Mutating a minibinder against N-acetylgalactosamine 6-sulfate sulfatase

The target is N-acetylgalactosamine 6-sulfate sulfatase protein.

Target sequence: MAKISFIGADGSVSEFEAQKGDSVMEVATRNGVPGIEADCGGSCSCATCHVYVDEAFRELVGPPNVNEEQMLEFADDVRPESRLSCQIKVTDELDGLKVTPA

Starting binder: SRQRRKMEEVARDIRSPKQRRALMKGRRRFAELLRERGPPEEILRVMRILMMAFSSPEIQRRIMLVFRGQMEEAGVPPTEEIREYMAEFIQ

Folding the sequences together gives this model.
Amino acid sequence: MAKISFIGADGSVSEFEAQKGDSVMEVATRNGVPGIEADCGGSCSCATCHVYVDEAFRELVGPPNVNEEQMLEFADDVRPESRLSCQIKVTDELDGLKVTPA
Amino acid sequence: SRQRRKMEEVARDIRSPKQRRALMKGRRRFAELLRERGPPEEILRVMRILMMAFSSPEIQRRIMLVFRGQMEEAGVPPTEEIREYMAEFIQ
Repeated sequence: MAKISFIGADGSVSEFEAQKGDSVMEVATRNGVPGIEADCGGSCSCATCHVYVDEAFRELVGPPNVNEEQMLEFADDVRPESRLSCQIKVTDELDGLKVTPA
Repeated sequence: SRQRRKMEEVARDIRSPKQRRALMKGRRRFAELLRERGPPEEILRVMRILMMAFSSPEIQRRIMLVFRGQMEEAGVPPTEEIREYMAEFIQ
């Protein structure tokens, strides 16, 4: 199990437990985190689950795959730390991961 | 153009500003590909990205109708693969 933190627009931090194999998006939507939408029906290709990954975890989370990069092309405010949260699978090594909805 | 206006009409029925902006970026990229006679696989890729970005079948159909109109206006006949893909959403 790992704890995942979501940083709100107001600077608030919401922390939830996640199980191995959950996506970060699934954790967010299951817990009602504002700013992360699942409009693509859980498909891994929409910009509405766009998050910024905290610097401490960027290498562990890793870079976006080719399809994710293409989808991010249509997103706003893309940064080097941008990922689609549906593409980040929770592992025990991601305990303490912080993401900010984009 | 007529197709740009039609896509703007679709965008007005989309509540998310992020999705509206993504839709209009997709329309522009699609128009650019057609103008440059870009490879069919890139045309199809843009179609697939936009279909995956929206879950409403009605919105998907309207977007695909605009793409079809854009191809007609540009004089770019769809490949068999593109035609079959469009048919999944238009009927």

All structures and binding effects described here are computed predictions, not measurements.

1. Say we mutate binder lysine 25 to arginine. The lysine touches target Phe74, hydrogen-bonds to the Ala75 backbone and forms a salt bridge with Asp76. Is the prediction a gain, a loss or no real change in binding? Result: No real change, so the starting binder remains the current lead. Arginine keeps the Phe74 contact and salt bridge while shifting the hydrogen bond to the Phe74 backbone, suggesting that either long, positive side chain serves.

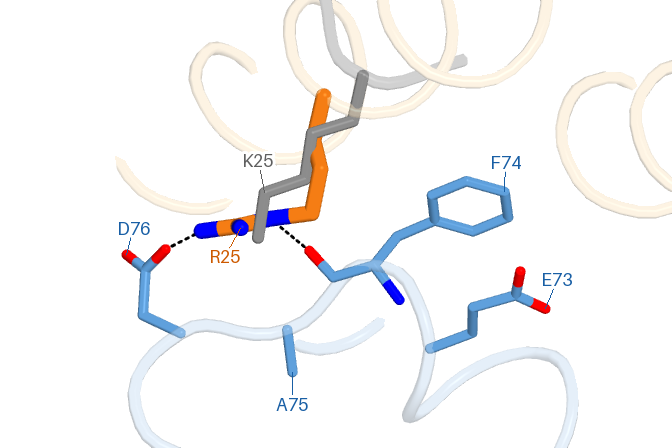
Binder lysine 25 (gray) to arginine (orange), with target Glu73, Phe74, Ala75 and Asp76 (blue). These views use one predicted model apiece and draw its polar contacts as dashes; the text counts only contacts that most of the models share.

2. Binder Ile49 rests against target Gln70, Met71 and Phe74. Would mutating isoleucine 49 to glutamate give a firmer predicted hold? Result: No, a far weaker one. The complex cannot be modelled reliably, probably because burying a charge beside methionine and phenylalanine is costly.

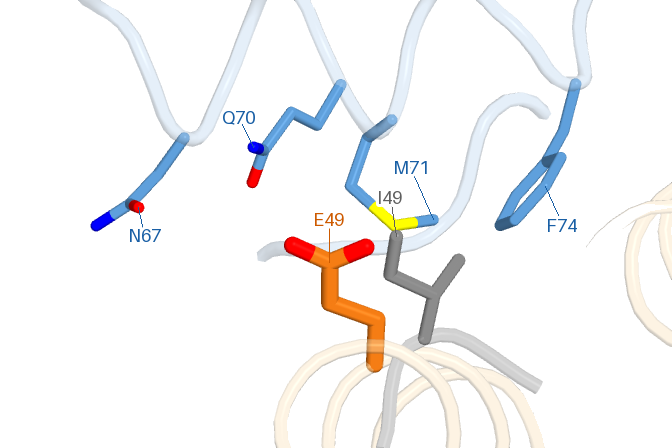
Isoleucine 49 to glutamate, with target Gln70, Met71 and Phe74.

3. Binder Met52 touches target Ser45. Is it true that mutating methionine 52 to arginine weakens predicted binding? Result: No, it strengthens it, and this variant becomes the current lead. Arg52 makes a backbone hydrogen bond with target Ser45, which may suit this polar loop better than packing alone.

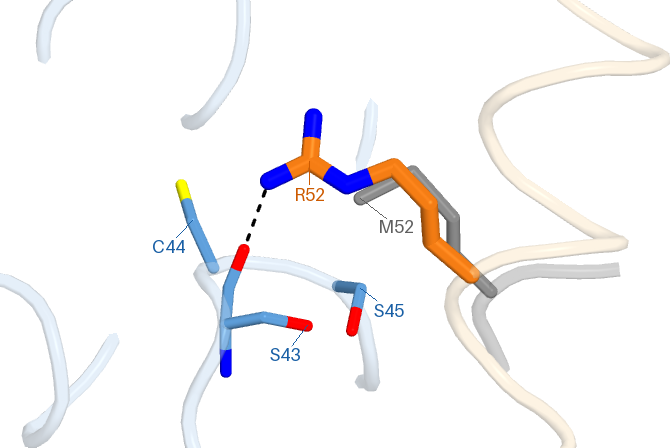
Methionine 52 to arginine, with target Ser43, Cys44 and Ser45.

4. Suppose we mutate binder glutamine 19 to phenylalanine and arginine 29 to glutamine. Gln19 touches target Thr48, while Arg29 pairs with target Glu73 and lies against Phe74. Does predicted binding rise, fall or hold? Result: It falls sharply, and no dependable binding arrangement emerges. Crowding by the new ring or loss of the salt bridge could be responsible.

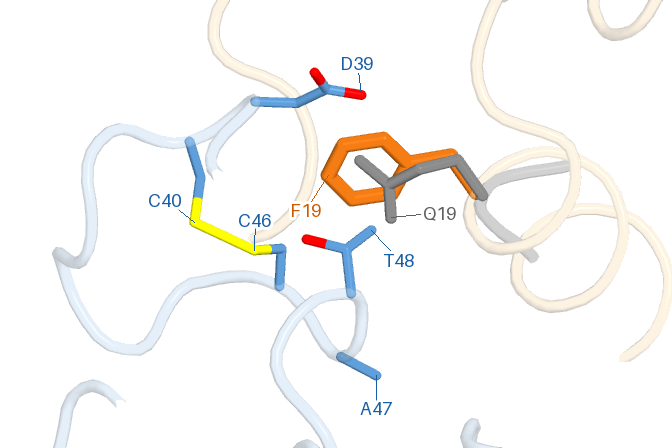
Glutamine 19 to phenylalanine, with target Cys46, Ala47 and Thr48.

5. Binder Glu42, in helix 3, has no consistent target contact. Would mutating glutamate 42 to tyrosine tighten the predicted hold? Result: No, it stays about the same, and the mutation is not kept. Tyrosine finds no steady partner either, which probably explains the tolerance, although contacts shift elsewhere.

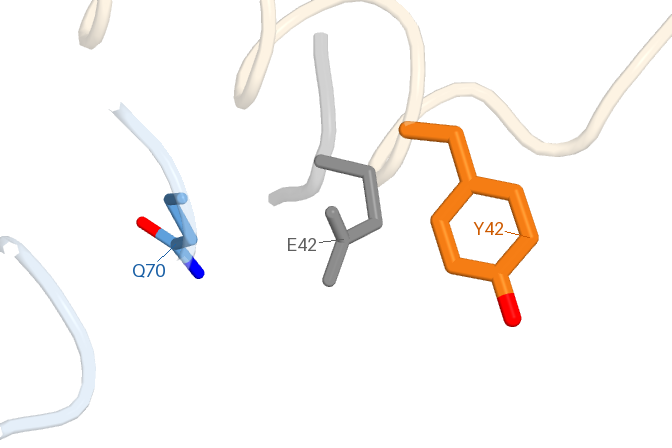
Glutamate 42 to tyrosine, with target Gln70.

6. Binder Ala22 touches target Phe74, and Ile49 meets target Gln70, Met71 and Phe74. Is a colleague right to expect poorer binding from alanine 22 to glycine plus isoleucine 49 to alanine? Result: Yes, predicted binding weakens. Gly22 only grazes target Phe74, and Ala49 reaches that ring alone. Reduced packing or a glycine-loosened helix could explain the loss, but neither mutation is tested separately.

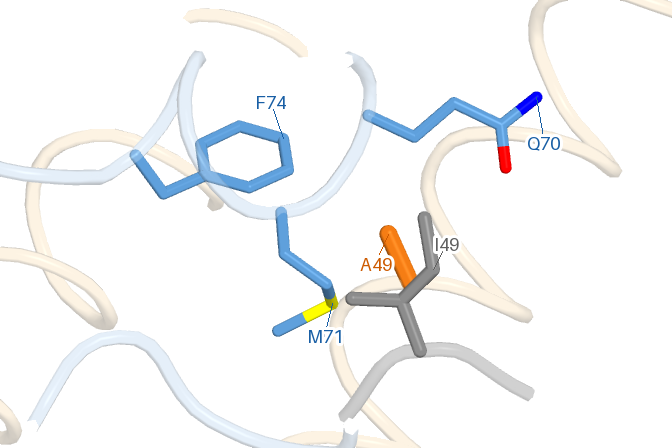
Isoleucine 49 to alanine, with target Gln70, Met71 and Phe74.

7. Say we mutate binder lysine 18 to tyrosine. The lysine hydrogen-bonds to the backbones of target Gly35 and Ala102 and touches Thr48. Gain, loss or no real change? Result: A large predicted loss, with the binder's placement uncertain. A rigid ring probably cannot reproduce the bonds made by lysine's flexible, charged tip.

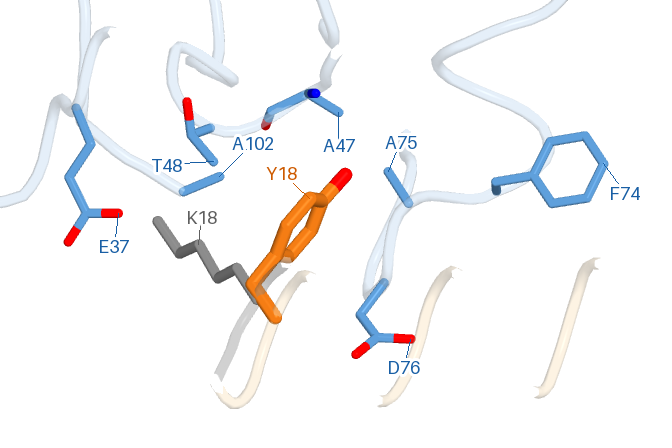
Lysine 18 to tyrosine, with target Glu37, Thr48 and Ala102.

8. Binder Gln19 lies against target Thr48. With glutamine 19 to methionine, would the binder hold on more firmly? Result: No, about as firmly in the prediction, so the current lead stands. Methionine touches target Cys46, Ala47 and Thr48, but binder Ser16 loses its hydrogen bond to target Glu37, perhaps offsetting the extra packing.

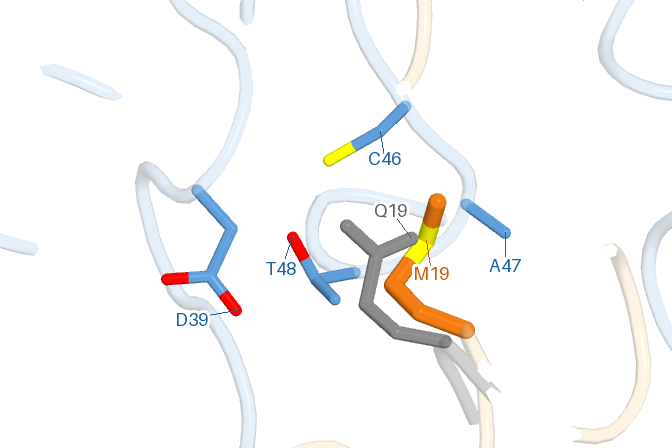
Glutamine 19 to methionine, with target Cys46, Ala47 and Thr48.

9. Binder Arg52 has a backbone hydrogen bond with target Ser45. Is it true that the arginine 52 to glutamate variant binds more poorly? Result: Yes, predicted binding is weaker. Glutamate merely brushes target Cys40 and Met71, and its negative charge may be unwelcome near a loop carrying acidic residues.

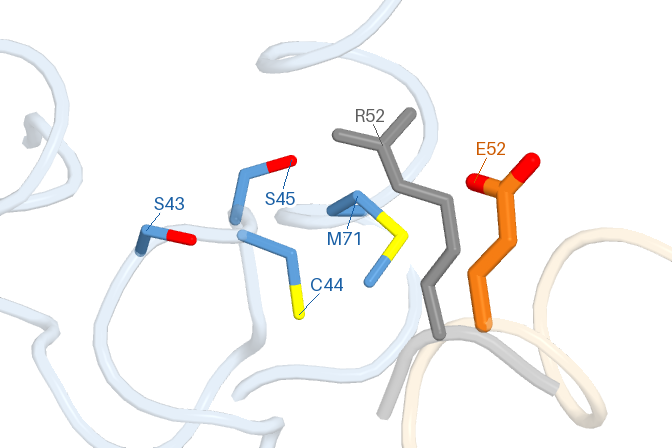
Arginine 52 to glutamate, with target Ser43, Ser45 and Met71.

10. Suppose we mutate binder alanine 22 to aspartate, where the alanine sits against target Phe74. Does predicted binding rise, fall or hold? Result: It falls steeply, leaving no trustworthy model of the complex. A carboxylate beside the aromatic ring would likely shed water without finding a compensating partner.

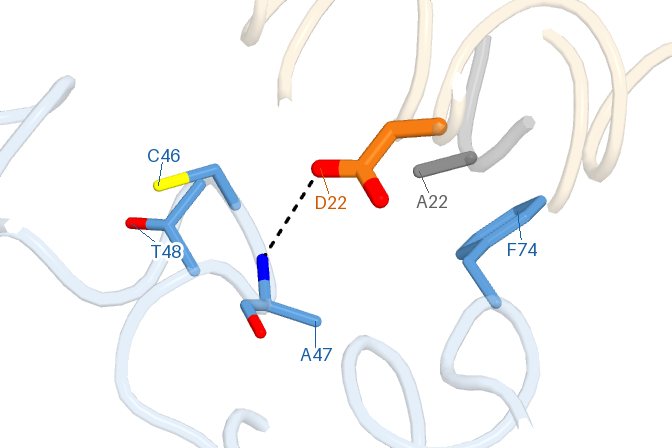
Alanine 22 to aspartate, with target Ala47, Thr48 and Phe74.

11. Would mutating binder arginine 52 to leucine, at the backbone hydrogen bond with target Ser45, give a firmer predicted hold? Result: No, a weaker one. Leucine only skims target Ser43 and Ser45. Since methionine and glutamate also trail arginine, this position seems to favor length combined with positive charge.

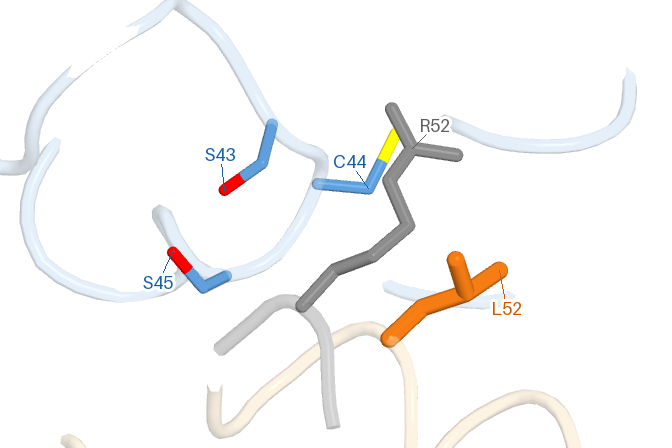
Arginine 52 to leucine, with target Ser43, Cys44 and Ser45.

12. Binder Lys25 engages target Phe74, Ala75 and Asp76, while binder Leu50 just grazes Phe74. Is a colleague right to expect poorer binding from lysine 25 to tyrosine plus leucine 50 to lysine? Result: Yes, predicted binding is far poorer, and the binder cannot be placed with confidence. Losing the salt bridge to target Asp76 and adding a charge near Phe74 are both plausible causes.

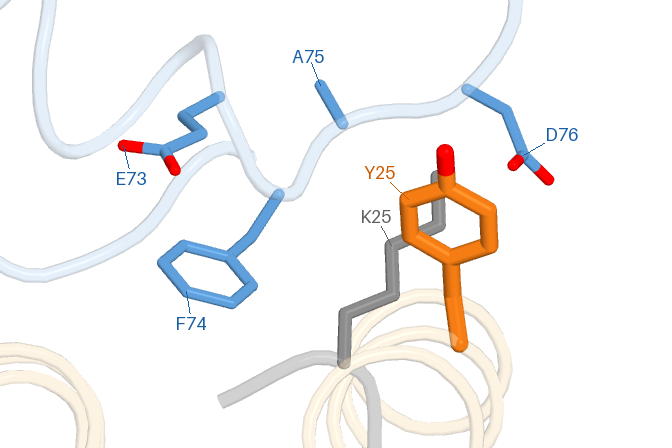
Lysine 25 to tyrosine, with target Phe74, Ala75 and Asp76.

13. Say we mutate binder leucine 50 to tyrosine, where the leucine scarcely reaches target Phe74. Gain, loss or no real change? Result: A predicted loss. Tyrosine does settle against Phe74, so the contacts alone do not explain it. The bulky ring may fit awkwardly here.

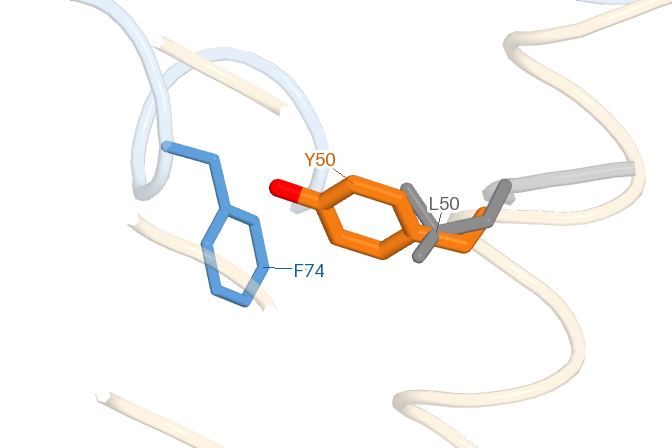
Leucine 50 to tyrosine, with target Phe74.

14. Binder Val46 presses against target Phe74. Would mutating valine 46 to lysine tighten the predicted hold? Result: No, it loosens it greatly. Lysine forms a salt bridge with target Glu73, but both this position and binder Ala22 lose contact with Phe74. The charge pair appears to be a poor trade for nonpolar packing.

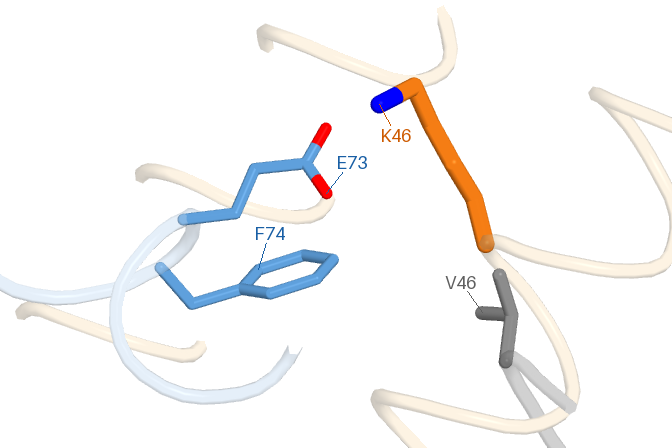
Valine 46 to lysine, with target Glu73 and Phe74.

15. Binder Arg21 forms a salt bridge with target Asp76, and binder Arg45 touches target Gln70. Is it true that arginine 21 to glutamate plus arginine 45 to methionine weakens predicted binding? Result: Yes, severely, and no reliable complex emerges. Repulsion between binder Glu21 and target Asp76 is plausible, though the methionine may also contribute.

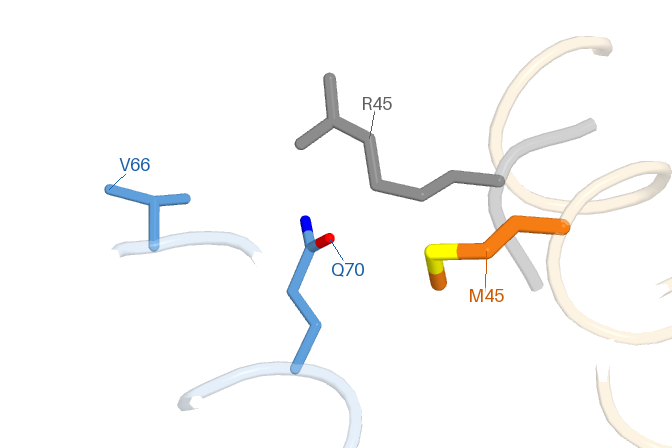
Arginine 45 to methionine, with target Val66 and Gln70.

16. Suppose we mutate binder arginine 21 to serine and arginine 45 to histidine, again replacing partners of target Asp76 and Gln70. Does predicted binding rise, fall or hold? Result: It falls. Serine hydrogen-bonds to Asp76 and histidine to Gln70, but the salt bridge at position 21 disappears, as does the one between binder Arg29 and target Glu73. Neutral hydrogen bonds seem unable to replace these charge pairs.

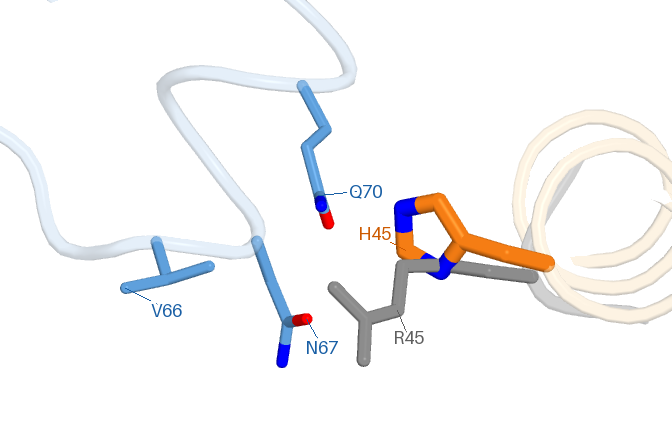
Arginine 45 to histidine, with target Val66, Asn67 and Gln70.

17. Binder Ile49 contacts target Gln70, Met71 and Phe74. With isoleucine 49 to threonine, would the binder hold on more firmly? Result: Yes, more firmly in the prediction, and this variant becomes the current lead. Threonine touches the same residues, so the contacts do not explain the gain. It may suit a partly polar site by staying branched, unlike alanine, and uncharged, unlike glutamate.

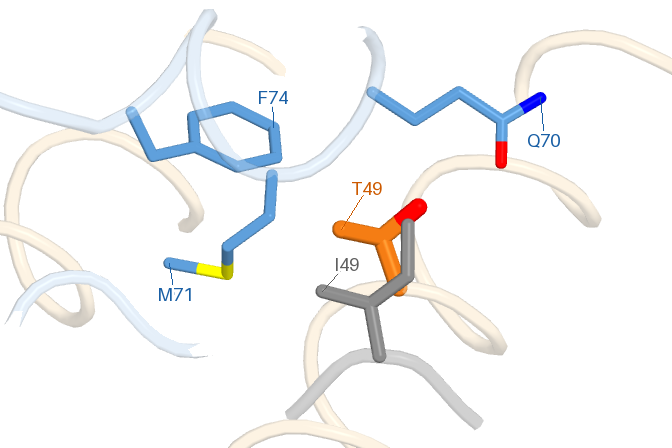
Isoleucine 49 to threonine, with target Gln70, Met71 and Phe74.

18. Binder Ala53 sits against target Met71. Is a colleague right to expect poorer binding from alanine 53 to lysine? Result: Yes, predicted binding is far poorer. Lysine still touches Met71, as Arg52 now does, but binder Gln19, Arg29 and Thr49 lose their links to target Thr48, Glu73 and Met71, respectively. The long, charged side chain probably pushes the interface out of alignment.

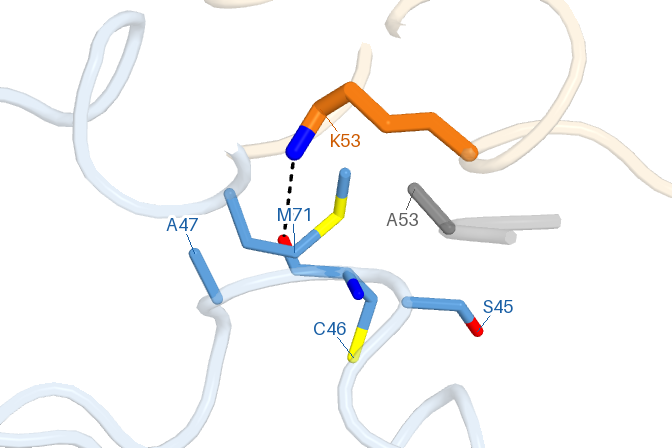
Alanine 53 to lysine, with target Cys46, Ala47 and Met71.

19. Say we mutate binder glycine 26 to alanine and leucine 50 to methionine. In the current lead, Gly26 hardly reaches target Phe74, while Leu50 rests against it. Gain, loss or no real change? Result: A predicted gain, and both mutations are kept. Ala26 meets target Phe74, Met50 spans target Met71 and Phe74, and binder Gln19 and Ala53 gain contact with target Cys46. Fuller packing and a steadier helix may both help, though neither mutation can be credited alone.

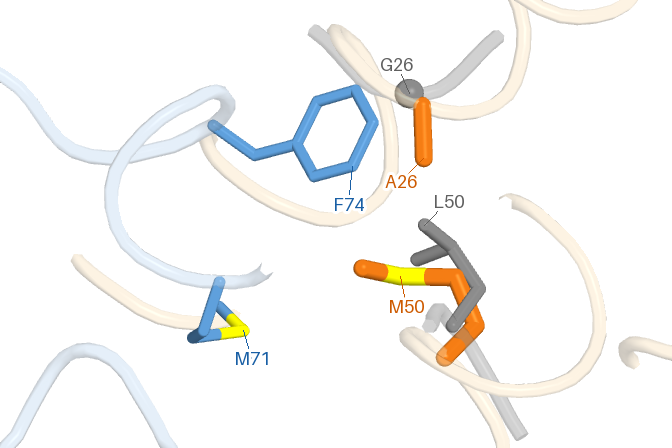
Glycine 26 to alanine and leucine 50 to methionine, with target Met71 and Phe74.

The best design overall is variant 19, which carries Ala26, Thr49, Met50 and Arg52. Its interface is modelled with confidence, and its predicted binding is far better than that of the starting binder.

Final binder: SRQRRKMEEVARDIRSPKQRRALMKARRRFAELLRERGPPEEILRVMRTMMRAFSSPEIQRRIMLVFRGQMEEAGVPPTEEIREYMAEFIQ

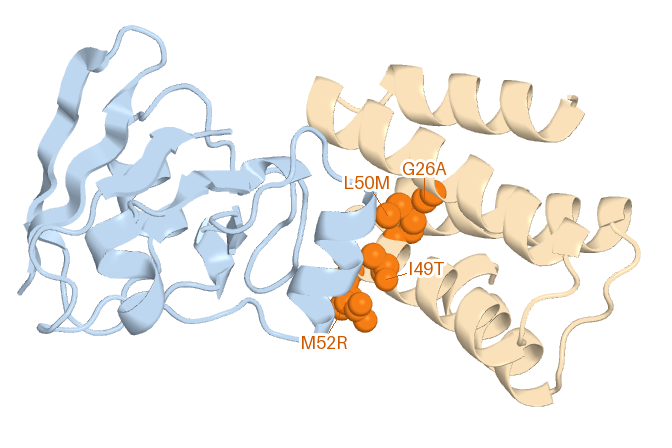
The final complex, with the target pale blue, the binder pale orange and side chains that differ from the start as orange spheres.

The predictions favor a close, uncharged fit around target Phe74 and Met71. Binder Ala22 and Ala26 supply it from helix 2, and Val46, Thr49, Met50 and Ala53 from helix 3. Small side chains suit positions 22, 26 and 53, compact branched ones suit 46 and 49, and flexible methionine fits at 50.

Around this core, the predictions favor long, positive side chains. In the final model, binder Arg21 and Lys25 pair with target Asp76, and binder Arg29 and Arg45 with target Glu73. Binder Lys18 bonds to the backbones of target Gly35 and Ala102, while Arg52 now touches target Asn67 and hydrogen-bonds to Gln70. Binder position 25 also accepts arginine, and position 19 takes glutamine or methionine.

The changes to avoid in the binder, by these predictions, are charges at 22, 46, 49 and 53, tyrosine at 18 or 50, and the removal of positive residues facing the target's acidic rim.